Nanobody substitutions against bacterial ferrous iron transport protein A

Target, ferrous iron transport protein A: MEGRVVLLNGDMVGVRLNDSSYSVFRMIDQLKQVPVEIGDSFIGSLSTTGPQLLLHCRTQQWVEVRIKLARSQIAAKTKRFIRSSTPRLAH

Starting nanobody, numbered sequentially along the chain: QVQLQESGGGLVQAGGSLRLSCAASGSTSNIKATTWYRQAPGKQREWVATMYSDGITEYASSVEGRFTLSRDNAKNTVYLQMNSLKPEDTAVYYCNLYKDRRDYWGQGTQVTVSS

The two are predicted to dock like this:
């Protein structure tokens, strides 16, 4: 399953899935500094909550994450979930 | 501490088949994913397919239905069966192991598909 990055807030990443739903994950591998950008793609089990292993396609690096919100149909819920945890991405 | 050897590449006509092997030796515990990538001349390396430790497989859309992953745990080997090959499948194919939060790479095997 592929997800495209649409939201970033610190170590929290929001992706749009192929079915137009949204998932949110936290990057938990602090030893591996993967530079995530808007528009990047991730491959893996993006629709299952809990620990997952994802491929960051642009860098071809595997990242260990925790899926916090899976397959949400509501974009506003996704934005609220991400916004509450770290500084704003106002660049 | 783990080494990878790809094999099975070669020259084949379009519509033909090849089977690539990725053999792991050394310390083979805690492998979380085995992945095939490919790189054609002048292009970026492209993800092809992944087998996870639980046996789940995923494929790039460009190869789904034509390529199949399998494994032989006794030989610590993952296979990529490539059927219905096309000239655009021409590339060096690389195997990657994700183990203990690290990536291990083979040296690659050339696949050339003639029209």
């Amino acid at each position: 399953m592929e997800g495209r990055v649409v939201l970033l807030n610190g170590d929290m990443v929001g992706v749009r899935l192929n079915d137009s739903s949204y998932s949110v994950f936290r990057m938990i591998d602090q030893l591996k500094q993967v530079p995530v950008e808007i528009g990047d793609s991730f491959i893996g089990s993006l629709s299952t909550t809990g620990p997952q292993l994802l491929l960051h396609c642009r860098t071809q690096q595997w990242v260990e994450v925790r899926i916090k919100l899976a397959r949400s149909q509501i974009a506003a819920k996704t934005k609220r979930f991400i916004r509450s945890s770290t500084p704003r991405l106002a660049h | 501490q783990v080494q990878l050897q790809e094999s099975g590449g070669g020259l084949v006509q379009a519509g033909g088949s090849l089977r690539l092997s990725c053999a792991a030796s050394g310390s083979t515990s805690n492998i979380k994913a085995t992945t095939w990538y490919r790189q054609a001349p002048g292009k970026q390396r492209e993800w092809v397919a992944t087998m996870y430790s639980d046996g789940i497989t995923e494929y790039a859309s460009s190869v789904e239905g034509r390529f199949t992953l399998s494994r032989d745990n006794a030989k610590n080997t993952v296979y990529l069966q490539m059927n219905s090959l096309k000239p655009e499948d021409t590339a060096v194919y690389y195997c990657n192991l994700y183990k203990d939060r690290r990536d291990y790479w083979g040296q690659g095997t050339q696949v050339t598909v003639s029209s």

All structures here are computer models, and every effect on binding is predicted from their interfaces rather than measured.

Round 1. D103V, in the binder's CDR3, decreases predicted affinity. It exchanges a negative charge for a small, branched hydrophobic side chain. Neither the starting nanobody nor this variant settles into a reliable position on the target, so no contact accounts for the change. The starting design remains the parent sequence, on which substitutions are made.

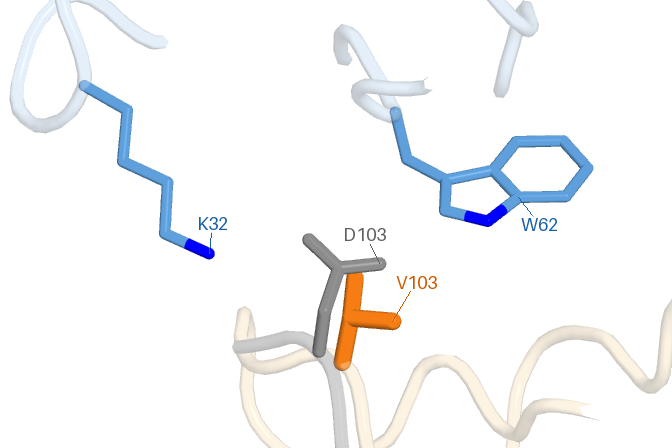
D103V near target K32 and W62, with the old side chain in gray, the new one in orange and target residues in blue. These views use one predicted model apiece and draw its polar contacts as dashes; the text counts only contacts that most of the models share.

Round 2. Y98P, also in CDR3, is predicted to impair binding. Proline removes an aromatic ring and restricts the backbone. Either could matter, but the binding mode is too uncertain to say, and the parent sequence keeps Y98.

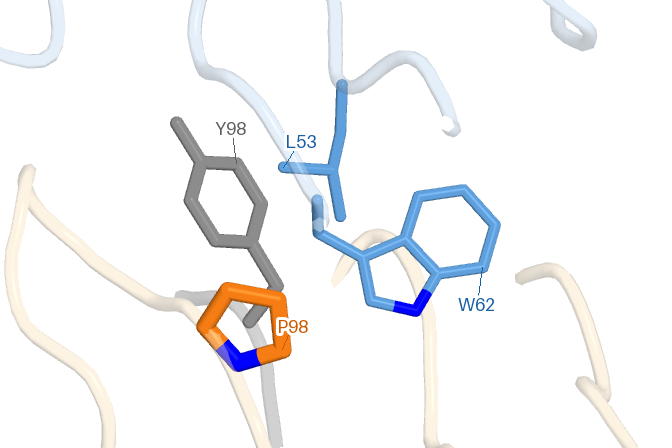
Y98P with target L53 and W62.

Round 3. With K32A+Y98D, predicted affinity falls. The binder loses a positive charge in CDR1 and trades its CDR3 tyrosine for a short acid. There is no dependable model of the complex, and the loss cannot be divided between the substitutions. Both are dropped.

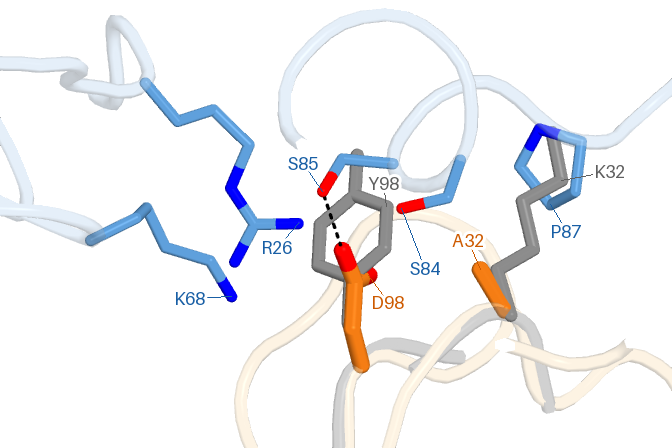
K32A+Y98D with target R26, K68, S84, S85 and P87.

Round 4. The CDR2 variant Y52W is expected to be a weaker binder. Tryptophan keeps the position aromatic while adding bulk and replacing the hydroxyl with a ring NH. The nanobody's placement stays unresolved, leaving no contacts to interpret, and Y52 is retained.

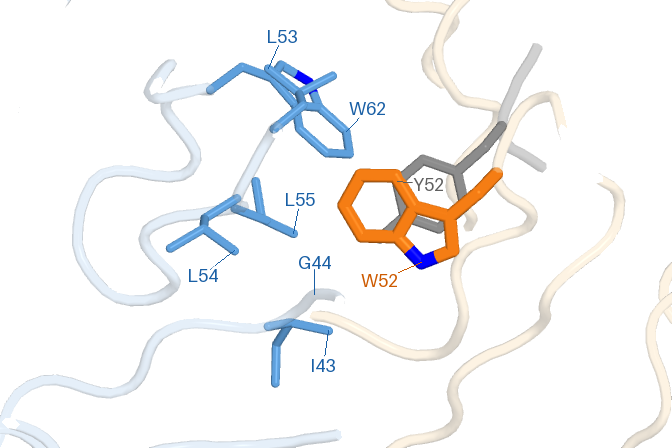
Y52W with target I43, G44, L53, L55 and W62.

Round 5. Predicted affinity decreases with D103Y. A large aromatic side chain at this CDR3 position, like the small valine, fails to give a well-defined interface. Removing the charge is not enough in either case, and the parent sequence is unchanged.

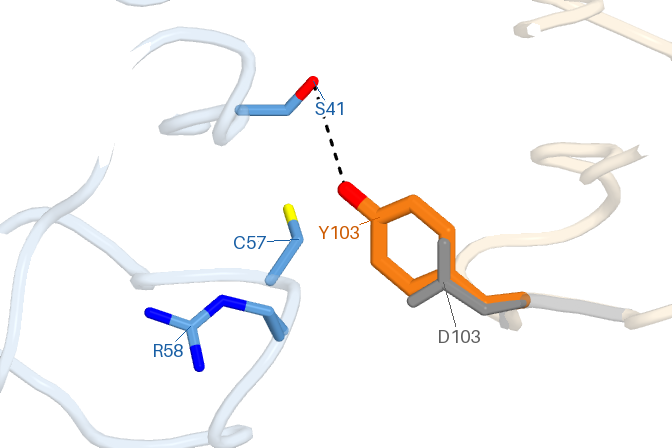
D103Y with target S41, C57 and R58.

Round 6. A33P, in CDR1, is predicted to impair binding. Proline removes a backbone NH and limits the shapes a loop can take. That is a possible cause, though the uncertain docking cannot confirm it. A33 stays.

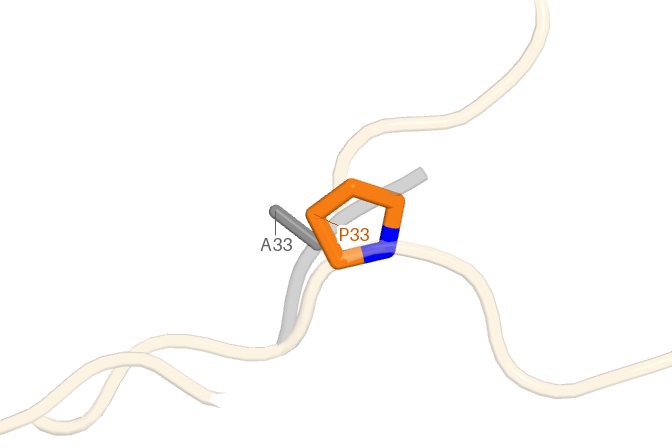
A33P, with no target residue close enough to be drawn.

Round 7. T35Y lowers predicted affinity. It puts a bulky ring in place of a small polar side chain at the end of CDR1. The model again offers no trustworthy contacts to explain the result, and the substitution is discarded.

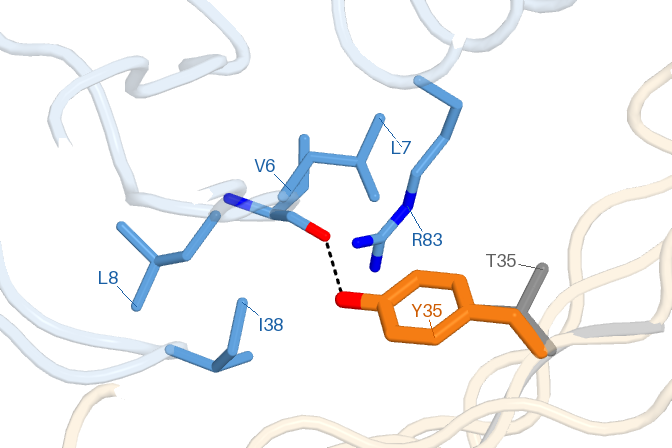
T35Y with target V6, L7, L8, I38 and R83.

Round 8. T50L+D103L leaves predicted affinity about the same. The variant does, however, adopt a defined position on the target. Binder L50, in CDR2, rests against target I43, L55 and W62, a hydrophobic group chemically suited to leucine, while L103 in CDR3 only grazes target Q60 and W62. A gain at one position might offset a loss at the other, but neither substitution is tested alone. The pair is not carried forward.

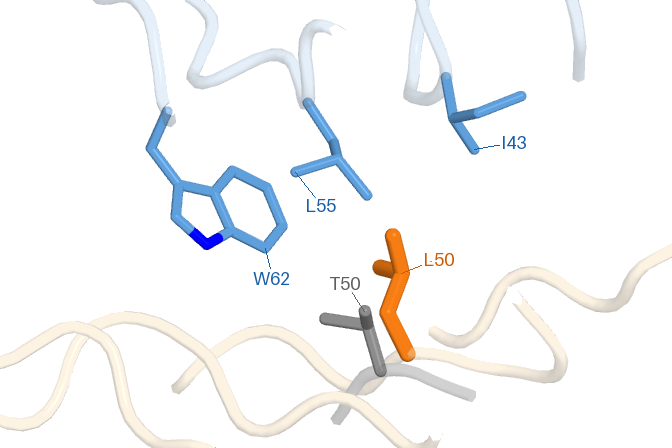
T50L with target I43, L55 and W62.

Round 9. Predicted affinity falls with Y98R. A flexible, positively charged side chain replaces the CDR3 ring, and no credible binding mode emerges. Contacts do not explain the loss, although arginine now joins proline as an unfavorable replacement. The parent sequence keeps its tyrosine.

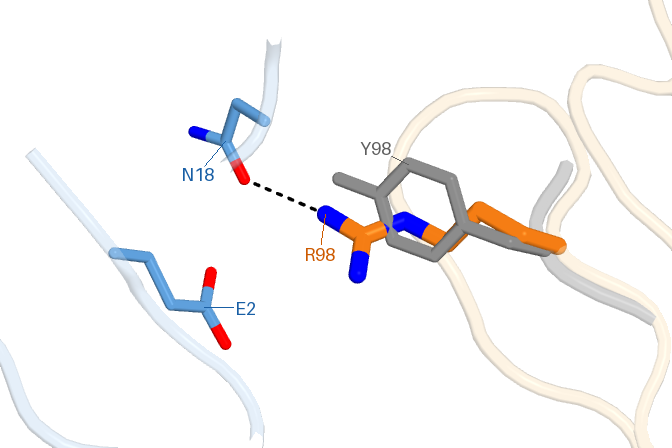
Y98R with target E2 and N18.

Round 10. T35N+Y98R is expected to be a weaker binder than the parent sequence. Adding a polar amide in CDR1 does not rescue the arginine variant, and the complex remains poorly defined. Since Y98R is unfavorable alone, this says little about N35 itself. Neither is kept.

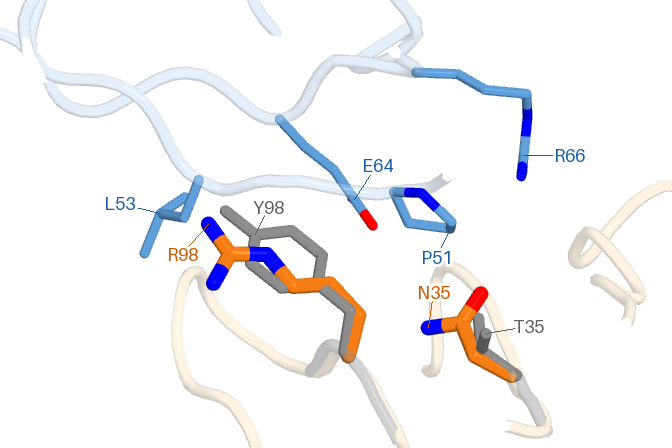
T35N+Y98R with target P51, L53, E64 and R66.

Round 11. Y52F increases predicted affinity. Only a hydroxyl is removed from CDR2, yet the nanobody goes from an uncertain placement to a defined one, with F52 lying against target W62. Tyrosine and tryptophan are both larger and both carry a polar group, so the inference is that this spot suits a compact, wholly nonpolar ring. The Y52F variant becomes the parent sequence.

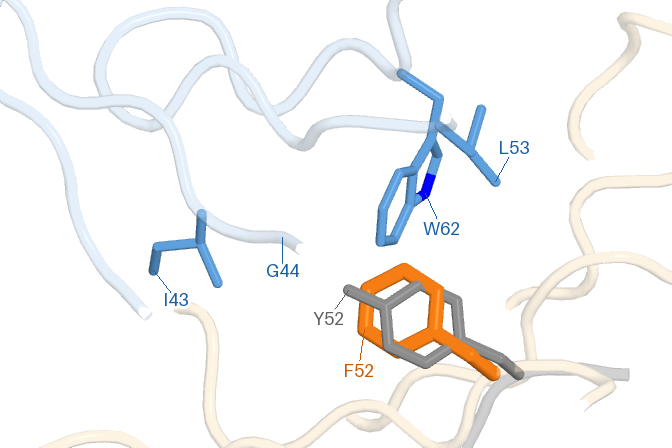
Y52F with target I43, G44, L53 and W62.

Round 12. E58D, in CDR2, is predicted to impair binding. Binder E58 hydrogen-bonds to the backbone of target M1 and packs against target I43, and D58 does the same, so the contacts do not explain the difference. The shorter side chain may simply offer less nonpolar surface next to the isoleucine. E58 stays in the parent sequence.

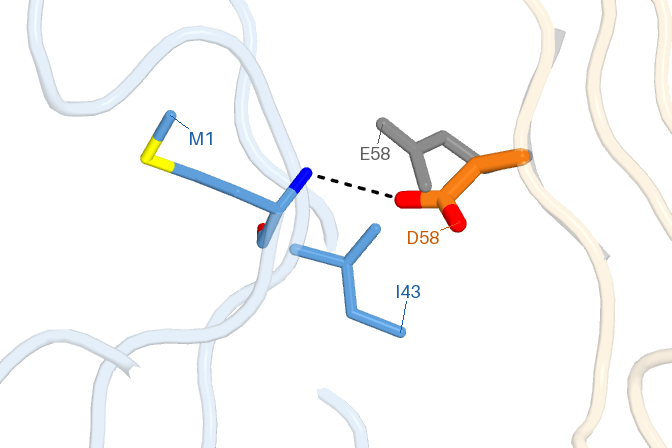
E58D with target M1 and I43.

Round 13. With E58M, predicted affinity rises. Methionine gives up the glutamate's hydrogen bond to target M1 and its contact with I43, and lies against target G44 instead. Glycine has no side chain, which leaves room for a flexible hydrophobic group to approach the backbone. Together with the aspartate result, this suggests that length and nonpolar character are worth more here than the hydrogen bond. M58 joins F52 in the parent sequence.

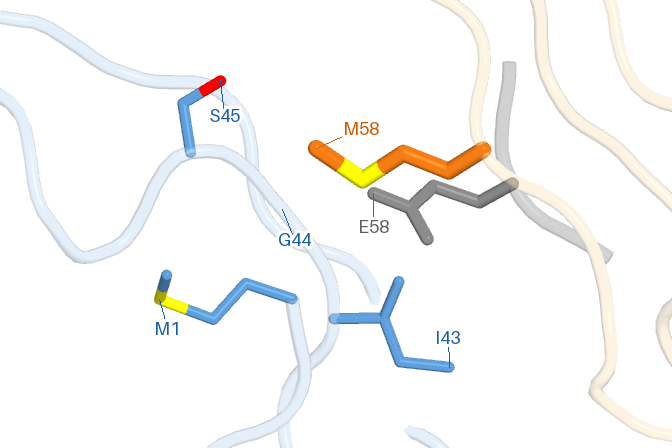
E58M with target M1, I43, G44 and S45.

Round 14. K32R+T50V is predicted to improve binding. In CDR1, R32 preserves the salt bridge that K32 makes with target E64 and adds packing against target L53. In CDR2, V50 contacts target W62 as T50 does, but with a methyl in place of the hydroxyl, which plausibly suits the aromatic surface better.

The rest of the interface shifts too. Binder framework residue R45 gains packing against target Q60 and binder M58 reaches target I43, while binder F52 loses contact with target L53 and binder Y98 loses a hydrogen bond to target E64. The gain cannot be assigned to either substitution alone, and both enter the parent sequence.

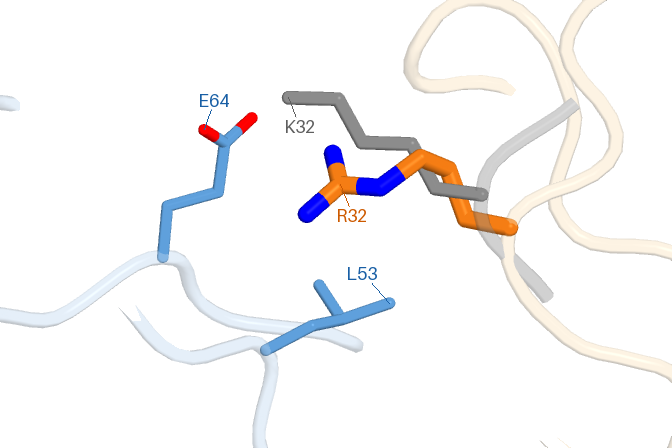
K32R with target L53 and E64.

Round 15. Y98M decreases predicted affinity sharply. In the parent sequence, this CDR3 tyrosine sits against target L53 and W62. With methionine, the nanobody no longer has a reliable position at all. Hydrophobicity alone therefore seems insufficient, and the broad, rigid ring probably helps anchor the interface, a reading consistent with the earlier losses for proline and arginine. Y98 is retained.

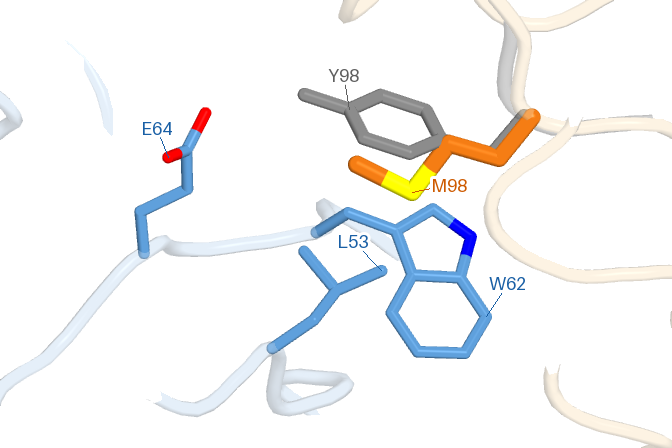
Y98M with target L53, W62 and E64.

Round 16. The R32N variant is expected to be a weaker binder. Asparagine is short and neutral: the salt bridge to target E64 disappears, and the packing against target L53 shrinks to a marginal touch. Reach and positive charge likely both contribute at this CDR1 position, though this substitution removes them together. R32 stays.

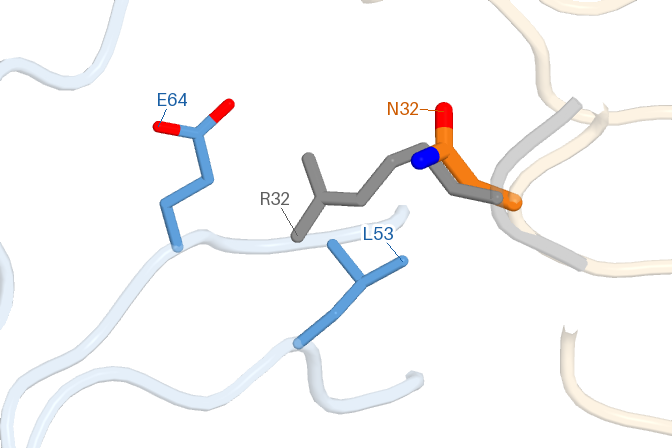
R32N with target L53 and E64.

The best design overall is the parent sequence from round 14, which carries K32R+T50V+Y52F+E58M. Its predicted affinity is far higher than that of the starting nanobody, and its interface is modelled with moderate confidence.

Final nanobody: QVQLQESGGGLVQAGGSLRLSCAASGSTSNIRATTWYRQAPGKQREWVAVMFSDGITMYASSVEGRFTLSRDNAKNTVYLQMNSLKPEDTAVYYCNLYKDRRDYWGQGTQVTVSS

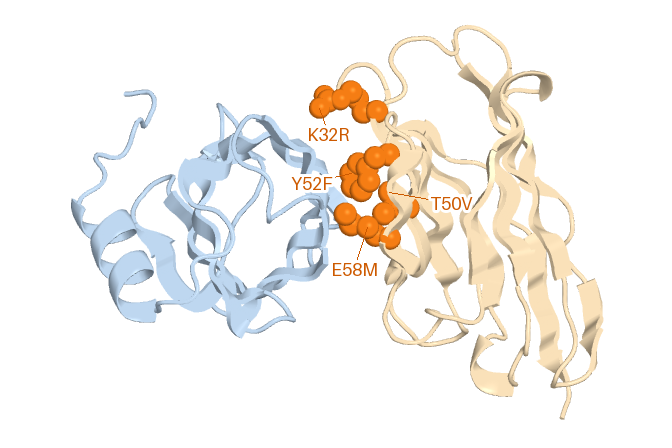
The whole final complex, with the target in pale blue, the binder in pale orange and the side chains that differ from the start as orange spheres.

The predictions favor a binder that covers a largely hydrophobic patch on the target's strands, centered on W62 and extending to I43, G44, L53 and L55. Binder A33, V50, F52 and Y98 all meet target W62. Position 52 does best with phenylalanine, which also contacts target G44. Position 98, spanning target L53 and W62, favors tyrosine over every replacement tried. Position 58 favors a long, uncharged side chain such as methionine over target I43 and G44. Valine fits at position 50, although its own contribution is not isolated.

Around this patch, the models favor a long, positively charged residue at binder position 32, where arginine both pairs with target E64 and packs against L53. The nanobody framework also takes part: W47 covers target I43 and L55, Y37 rests against target Q60, and R45 both packs against and hydrogen-bonds to Q60. These framework positions are never varied, so their preferences remain untested.

The predictions argue against replacing binder Y98, even with hydrophobic methionine, and against tyrosine or tryptophan at 52, an acid at 58, or a short neutral residue at 32. A33P, T35Y, D103V and D103Y are also disfavored, but only in the starting background, where the binding mode is uncertain.